# Side-chain swaps in a nanobody against a FERM domain-containing protein

The starting design is a 123-residue nanobody that sits against strands and loops of a FERM domain-containing protein, using all three of its CDR loops.

Target sequence: MLSRFMSGSLRNLEREYNCTVRLLDDSEYTCTIQRDAKGQYLFDLICHHLNLLEKDYFGIRYVDPDKQRHWLGFTKCIAKQMKSQPPFTMCLRVKFYPPDPAALKEEITRCL

Starting nanobody: QLQLQESGPGLVKPSETLSLTCTVSGGPVIGSLVFVGWIRQPPGKGLEWIGHIYKSGDTDYNPSLENRVTISVDTSKNQFSLKLSSVTAADTAVYYCARISFSPQPYKLNEVRGQGTLVTVSS

This is the structural model for those sequences.
Amino acid sequence: MLSRFMSGSLRNLEREYNCTVRLLDDSEYTCTIQRDAKGQYLFDLICHHLNLLEKDYFGIRYVDPDKQRHWLGFTKCIAKQMKSQPPFTMCLRVKFYPPDPAALKEEITRCL
Amino acid sequence: QLQLQESGPGLVKPSETLSLTCTVSGGPVIGSLVFVGWIRQPPGKGLEWIGHIYKSGDTDYNPSLENRVTISVDTSKNQFSLKLSSVTAADTAVYYCARISFSPQPYKLNEVRGQGTLVTVSS
Repeated sequence: MLSRFMSGSLRNLEREYNCTVRLLDDSEYTCTIQRDAKGQYLFDLICHHLNLLEKDYFGIRYVDPDKQRHWLGFTKCIAKQMKSQPPFTMCLRVKFYPPDPAALKEEITRCL
Repeated sequence: QLQLQESGPGLVKPSETLSLTCTVSGGPVIGSLVFVGWIRQPPGKGLEWIGHIYKSGDTDYNPSLENRVTISVDTSKNQFSLKLSSVTAADTAVYYCARISFSPQPYKLNEVRGQGTLVTVSS
């Protein structure tokens, strides 16, 4: 009974969080995400905002409560993986990875 | 013309610290849309990203190396450096310094890389 009368606004406050993402030029991008939003959703918002074409070189980094640095998992729920309280703060940063050895072997086979 | 040059010892003993410096000419070492870092290529293997540093002093390191890596910038000398502690034979590689910049609209990554320097870890 009570949960139905406390429906939209209180549920929305519990289900939506503010995010701040620090960009490469030290500017900030702010948005609101749903509680169950996955990392890919936030990344897509940032890529659209920046008109970013070379998406594979970028990631979102966060710091957990133990001050350990992580790359935001795009297939994982943002809130669950960060293990911190909102509002969420993160950074857009460049991942510069050498080719995956498995991917390299696949490319060589394809050329043959 | 922007150029990068690695310098440092080519031979390092196991358990010691590998220390390299990259000198940048023809442009500033770092800036708002510019960051610098290090890559290596072990013999017979692909390129491995080590890490990079932004103007803010913020860093991103390869998780497999992050406990042993320090990257720093000296803007007065227009240089940046790599320190890799507690080296083993597995750290033998050609080490490259790199300067990455972004062109706006579209956001495009541009890389300038040094010639590379071989560092051998051996007794």

Residues are numbered sequentially along each chain, not by an antibody scheme. In CDR2, Asp58 and Asp60 face the target's Arg61, Arg69 and Arg93. The binder's Phe35, His52 and Tyr54 gather around target Val94, while CDR3 lies along target Leu52, Leu53, Glu54 and Phe58.

All structures and outcomes here come from computation, not from experiment. Each variant makes one swap in the template, meaning the best design so far, and a swap is carried forward only where stated.

1. H52F replaces a CDR2 histidine that rests on target Val94 and hydrogen-bonds to its backbone. Does it make a better binder? No, it is predicted to be about the same. Phe52 keeps no steady contact, and the contacts do not explain why that costs so little.

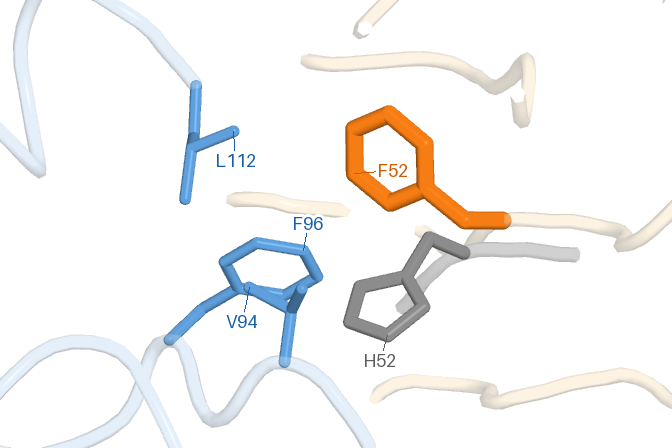
H52F near target Val94, Phe96 and Leu112, with the old side chain gray, the new one orange and target residues blue. In every panel, a dashed line is a polar contact in that particular model; some don't hold up in repeat predictions, and the text doesn't count them.

2. In CDR3, Leu109 hydrogen-bonds through its backbone to target Glu54. Does the L109Y variant bind less well than the template? No, it is modelled to bind about as well. Tyr109 keeps the same bond, which probably depends little on which of these side chains is present.

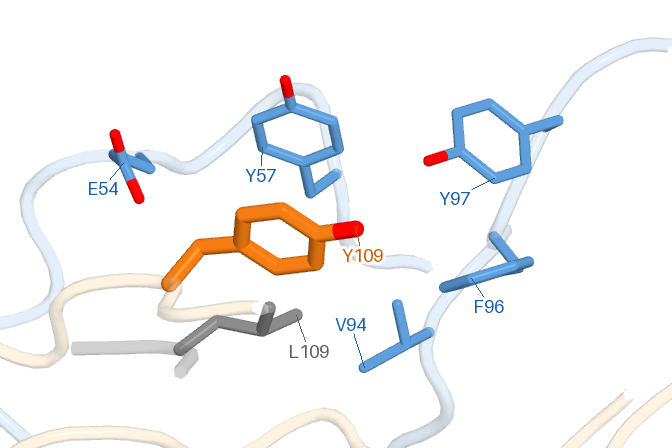
L109Y near target Glu54, Tyr57 and Tyr97.

3. Asp60 in CDR2 forms a salt bridge with target Arg61 and leans on target Trp71. Does D60E bring about stronger binding? Yes, stronger binding is predicted, and this variant becomes the template. Glu60 keeps both contacts and adds a salt bridge to target Arg69, probably because its extra methylene lengthens its reach. The pose shifts, and binder Asp58 gives up its bridge to target Arg61.

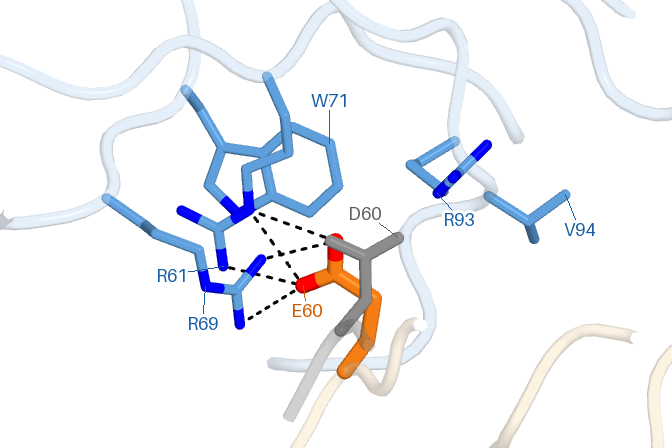
D60E with target Arg61, Arg69 and Trp71.

4. E60R reverses the charge of the glutamate that bridges target Arg61 and Arg69. Would you expect it to destabilise the complex? Yes, the complex is predicted to be greatly destabilised. No reliable bound arrangement emerges, plausibly because a positive side chain is repelled by the target's arginines.

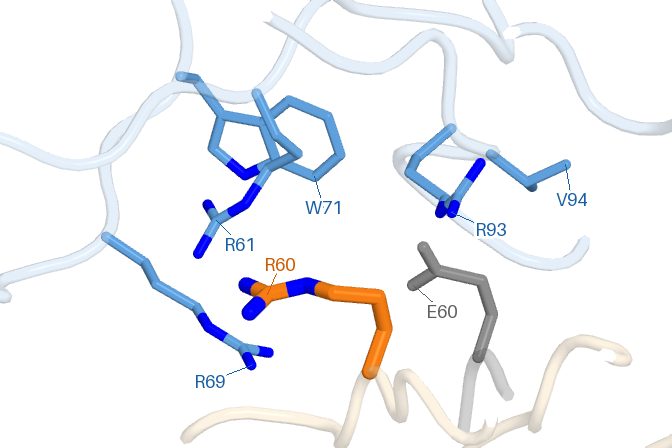
E60R with target Arg61, Arg69 and Arg93.

5. Ile100 in CDR3 only grazes target Phe96. Does I100L disrupt association? No, predicted association is essentially unaffected. Leu100 settles against target Tyr97, but the pose shifts and other contacts go, including binder Pro63 against that same tyrosine. Gains and losses may cancel.

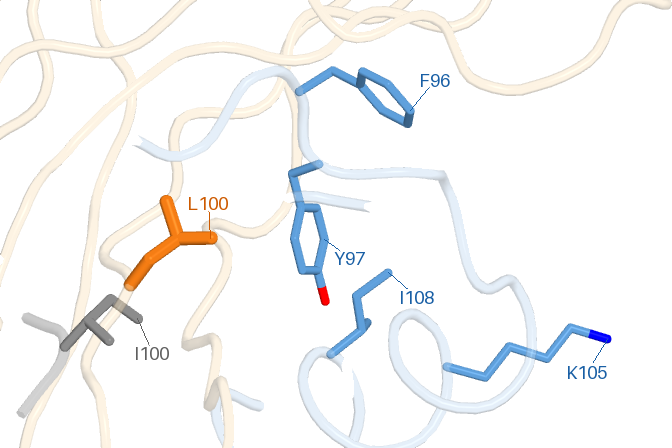
I100L near target Phe96 and Tyr97.

6. Tyr54 in CDR2 lies against target Leu24 and Arg93 and hydrogen-bonds to the backbone of target Val94. Does Y54V make a better binder? No, the prediction is a worse one. Of those partners, Val54 keeps only Arg93. The shifted pose adds contacts with target Tyr97, but they apparently cannot make up for the lost packing and hydrogen bond.

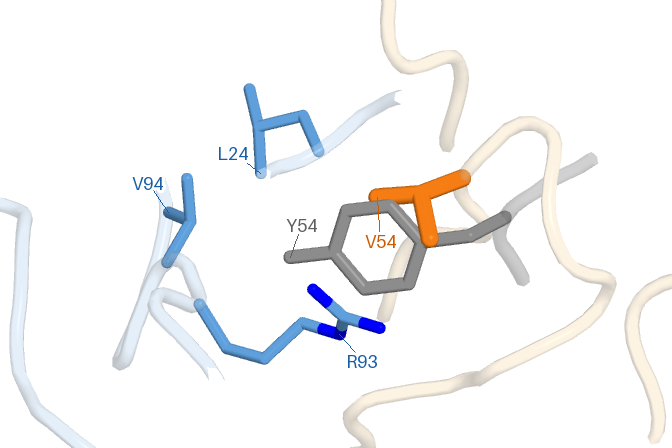
Y54V with target Leu24, Arg93 and Val94.

7. Phe102 in CDR3 sits on a hydrophobic patch of target Leu24, Phe58 and Val94. Does the F102Y variant bind less well than the template? No, its computed binding is about equal. Tyr102 touches the same residues despite a shift in pose, suggesting that the ring does the work and the hydroxyl is simply tolerated.

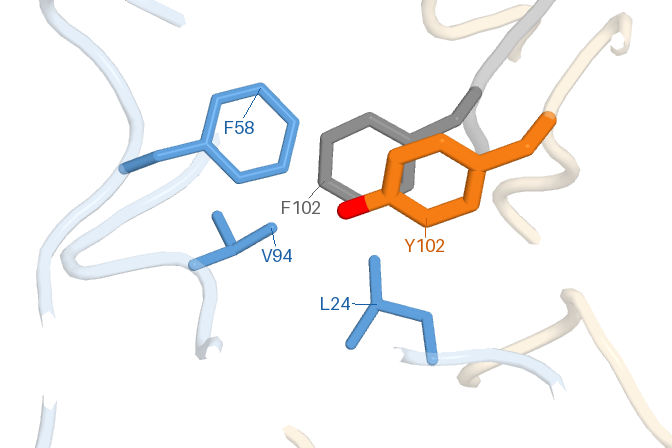
F102Y with target Leu24, Phe58 and Val94.

8. E60G removes the side chain that meets target Arg61, Arg69 and Trp71. Does it bring about stronger binding? No, predicted binding weakens sharply. Gly60 makes no lasting contact and the pose moves. Losing the salt bridges and the packing together is the likely cause.

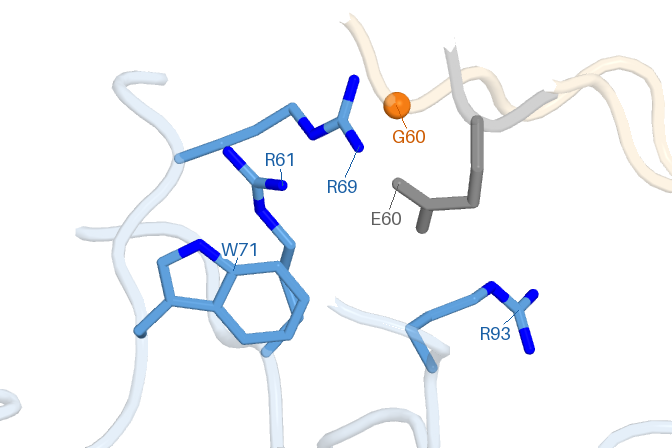
E60G with target Arg61, Arg69 and Trp71.

9. Phe35 in CDR1 presses against target Val94 and Phe96. Would you expect F35S to destabilise the complex? Yes, the modelled complex is much less stable. Ser35 has no steady partner, and the pose shifts. A small polar side chain probably cannot cover the nonpolar surface that the ring does.

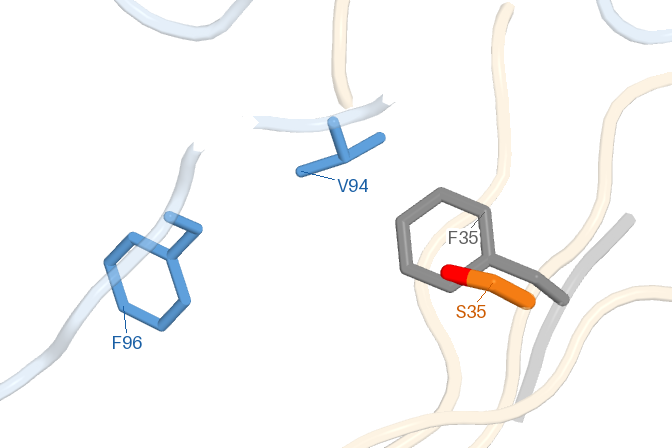
F35S with target Val94 and Phe96.

10. Gln105 in CDR3 just brushes target Asn51. Does Q105S disrupt association? No, association is predicted to improve, and this variant becomes the template. Ser105 holds no steady contact itself, but the pose shifts, bringing binder Phe35 and Ile100 onto target Tyr97 while some other contacts lapse. The benefit may be indirect, and the contacts do not settle its cause.

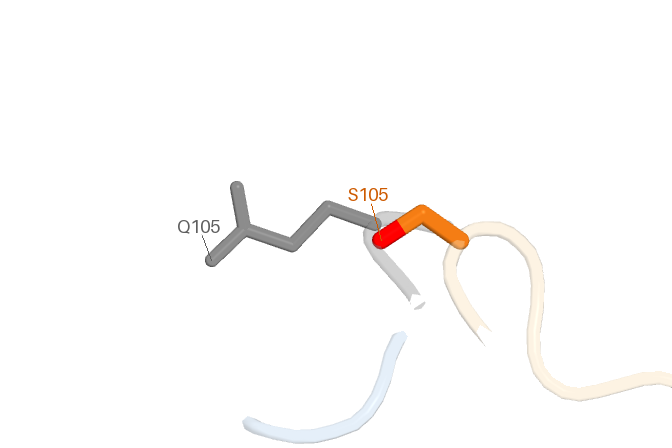
Q105S, with no target residue near enough to be drawn.

11. Tyr107 in CDR3 nestles among target Leu24, Leu50, Leu52 and Phe58, and its backbone hydrogen-bonds to that of target Asn51. Does Y107W make a better binder? No, it is computed to be a worse one. Trp107 still touches target Leu50 and Leu52 and bonds to the Leu50 backbone, but loses the other partners. The larger ring may fit this site poorly.

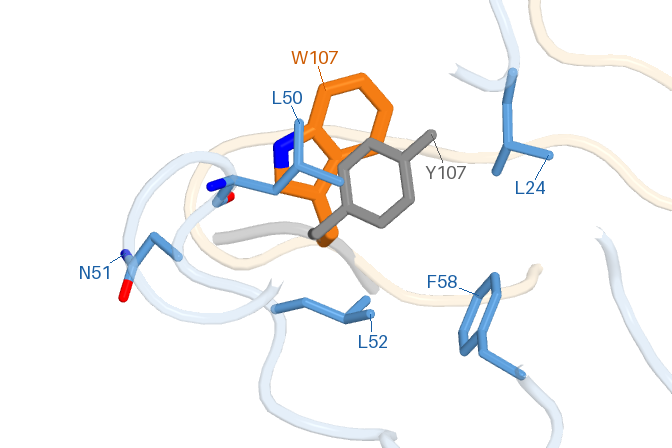
Y107W with target Leu24, Leu50, Asn51, Leu52 and Phe58.

12. Y54W enlarges the ring that lies on target Leu24 and Arg93 and bonds to target Val94. Does this variant bind less well than the template? Yes, it is predicted to bind less well. Trp54 packs against all of these residues but makes no backbone hydrogen bond, and added bulk seems to be no substitute.

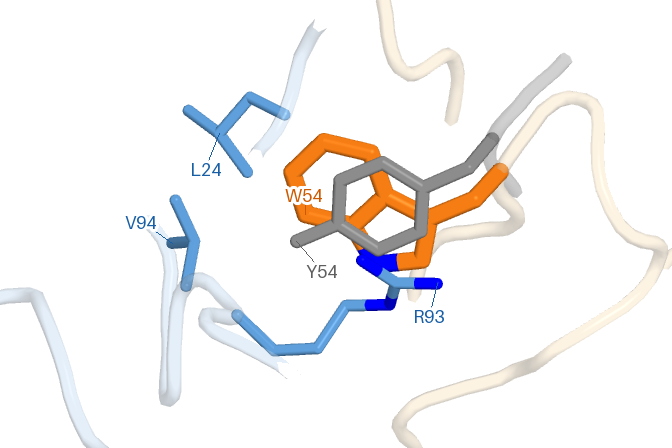
Y54W with target Leu24, Arg93 and Val94.

13. Y54F takes only the hydroxyl from that same tyrosine beside target Leu24, Arg93 and Val94. Does it bring about stronger binding? No, modelled binding weakens greatly. Phe54 keeps the packing and loses the hydrogen bond. Valine and tryptophan also lack that bond, which points to the hydroxyl as the key feature, though the contacts do not explain why phenylalanine costs so much.

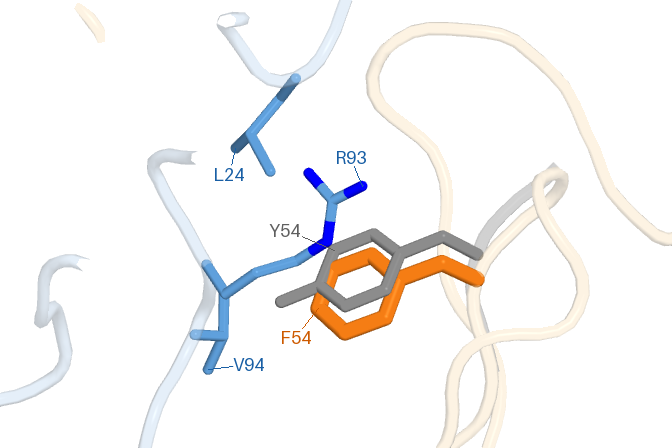
Y54F with target Leu24, Arg93 and Val94.

14. In the current template, Leu109 touches target Tyr57 and bonds through its backbone to target Glu54. Would you expect L109N to destabilise the complex? No, the complex is predicted to be stabilised, and this variant becomes the template. Asn109 instead hydrogen-bonds to target Tyr57 and Tyr97, while binder Phe102 loses touch with target Val94. A compact amide probably suits these tyrosines better than leucine or tyrosine does.

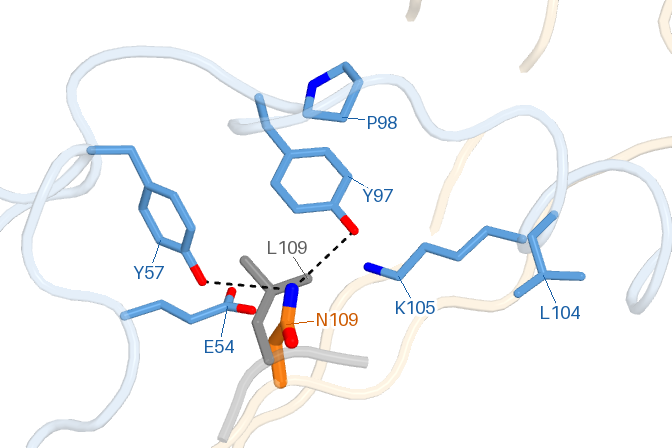
L109N with target Glu54, Tyr57 and Tyr97.

15. Asp58 in CDR2 forms a salt bridge with target Arg93. Does D58Q disrupt association? Yes, computed association is weakened. Gln58 still hydrogen-bonds to that arginine, so the missing negative charge is the likely reason.

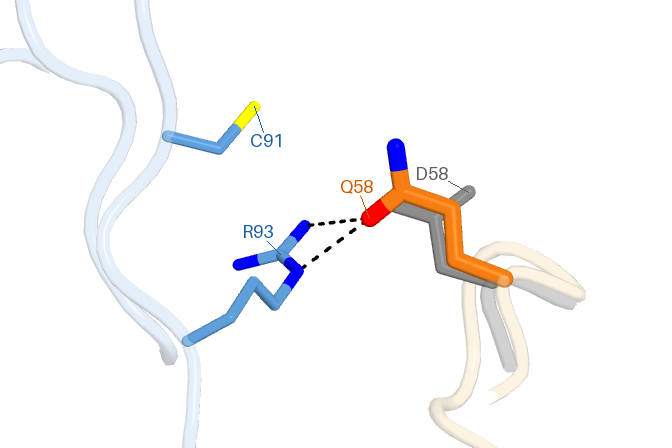
D58Q with target Cys91 and Arg93.

16. Glu111 in CDR3 lies against target Tyr97 and hydrogen-bonds to it. Does E111F make a better binder? No, a far worse one is predicted. Phe111 turns to target Ile108 and Cys111, and in the shifted pose binder Phe35 and Ile100 also leave target Tyr97. The new hydrophobic contacts apparently cannot repay the loss of that cluster.

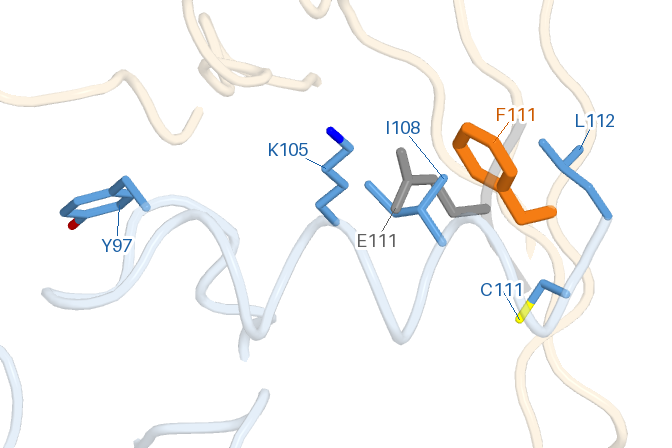
E111F with target Tyr97, Ile108 and Cys111.

17. H52F is now made in a template carrying D60E, Q105S and L109N, where His52 still touches target Val94 and bonds to its backbone. Does this variant bind less well? Yes, it is predicted to bind far less well. Phe52 loses the bond and moves onto target Tyr97, which binder Phe35 no longer touches. The same swap is neutral in the starting design, so its cost seems to depend on context, perhaps on disturbing the newer packing around that tyrosine.

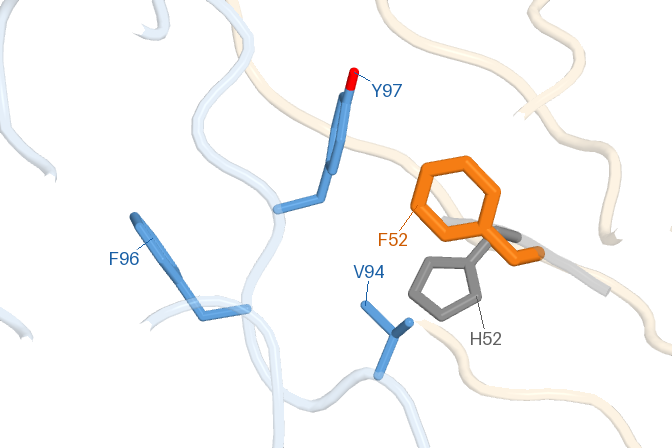
H52F with target Val94, Phe96 and Tyr97.

18. E60S puts a short, neutral side chain where glutamate meets target Arg61, Arg69 and Trp71. Does it bring about stronger binding? No, predicted binding weakens. Ser60 bonds to the backbone of target Lys95, while binder Asp58 takes over salt bridges to both arginines. That partial compensation may be why serine costs less than glycine, although the templates differ.

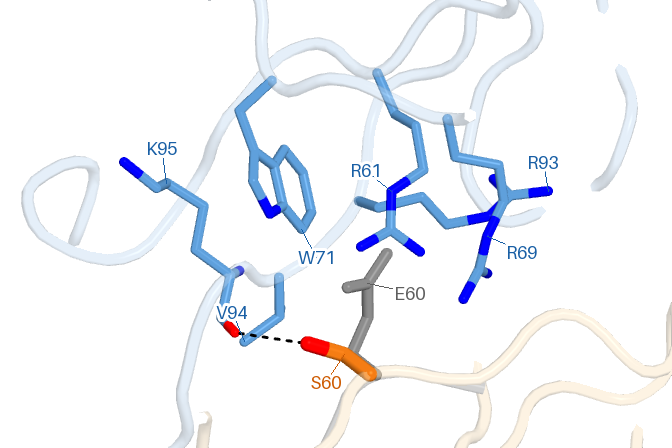
E60S with target Arg61, Arg69, Trp71 and Lys95.

The best design overall carries D60E, Q105S and L109N. It is predicted to bind far better than the starting design, and its interface is modelled with moderate confidence.

Final nanobody: QLQLQESGPGLVKPSETLSLTCTVSGGPVIGSLVFVGWIRQPPGKGLEWIGHIYKSGDTEYNPSLENRVTISVDTSKNQFSLKLSSVTAADTAVYYCARISFSPSPYKNNEVRGQGTLVTVSS

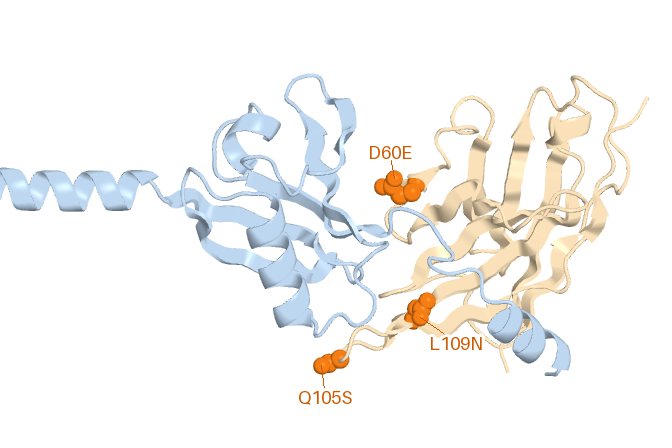
The whole final complex, with the target pale blue, the binder pale orange and the side chains that differ from the start as orange spheres.

Against this target, the predictions favor acidic side chains facing the arginines: glutamate at binder position 60 for target Arg61 and Arg69, and aspartate at 58 for target Arg93. They favor binder His52 and Tyr54 as hydrogen-bond partners for the backbone of target Val94. The hydrophobic surface suits aromatic rings on the binder, with phenylalanine at 35, phenylalanine or tyrosine at 102, and tyrosine at 107. Around target Tyr97, the binder's polar Asn109 and Glu111 are preferred. Serine is favored over glutamine at binder position 105, and position 100 accepts isoleucine or leucine.

The predictions argue against removing or reversing the binder's charge at 60, neutralising 58, replacing the tyrosine at 54, or shrinking 35 to serine. They also disfavor tryptophan at 107 and phenylalanine at 111 or, in the final setting, at 52. Extra hydrophobic bulk appears to be a poor trade here for a well-placed hydrogen bond.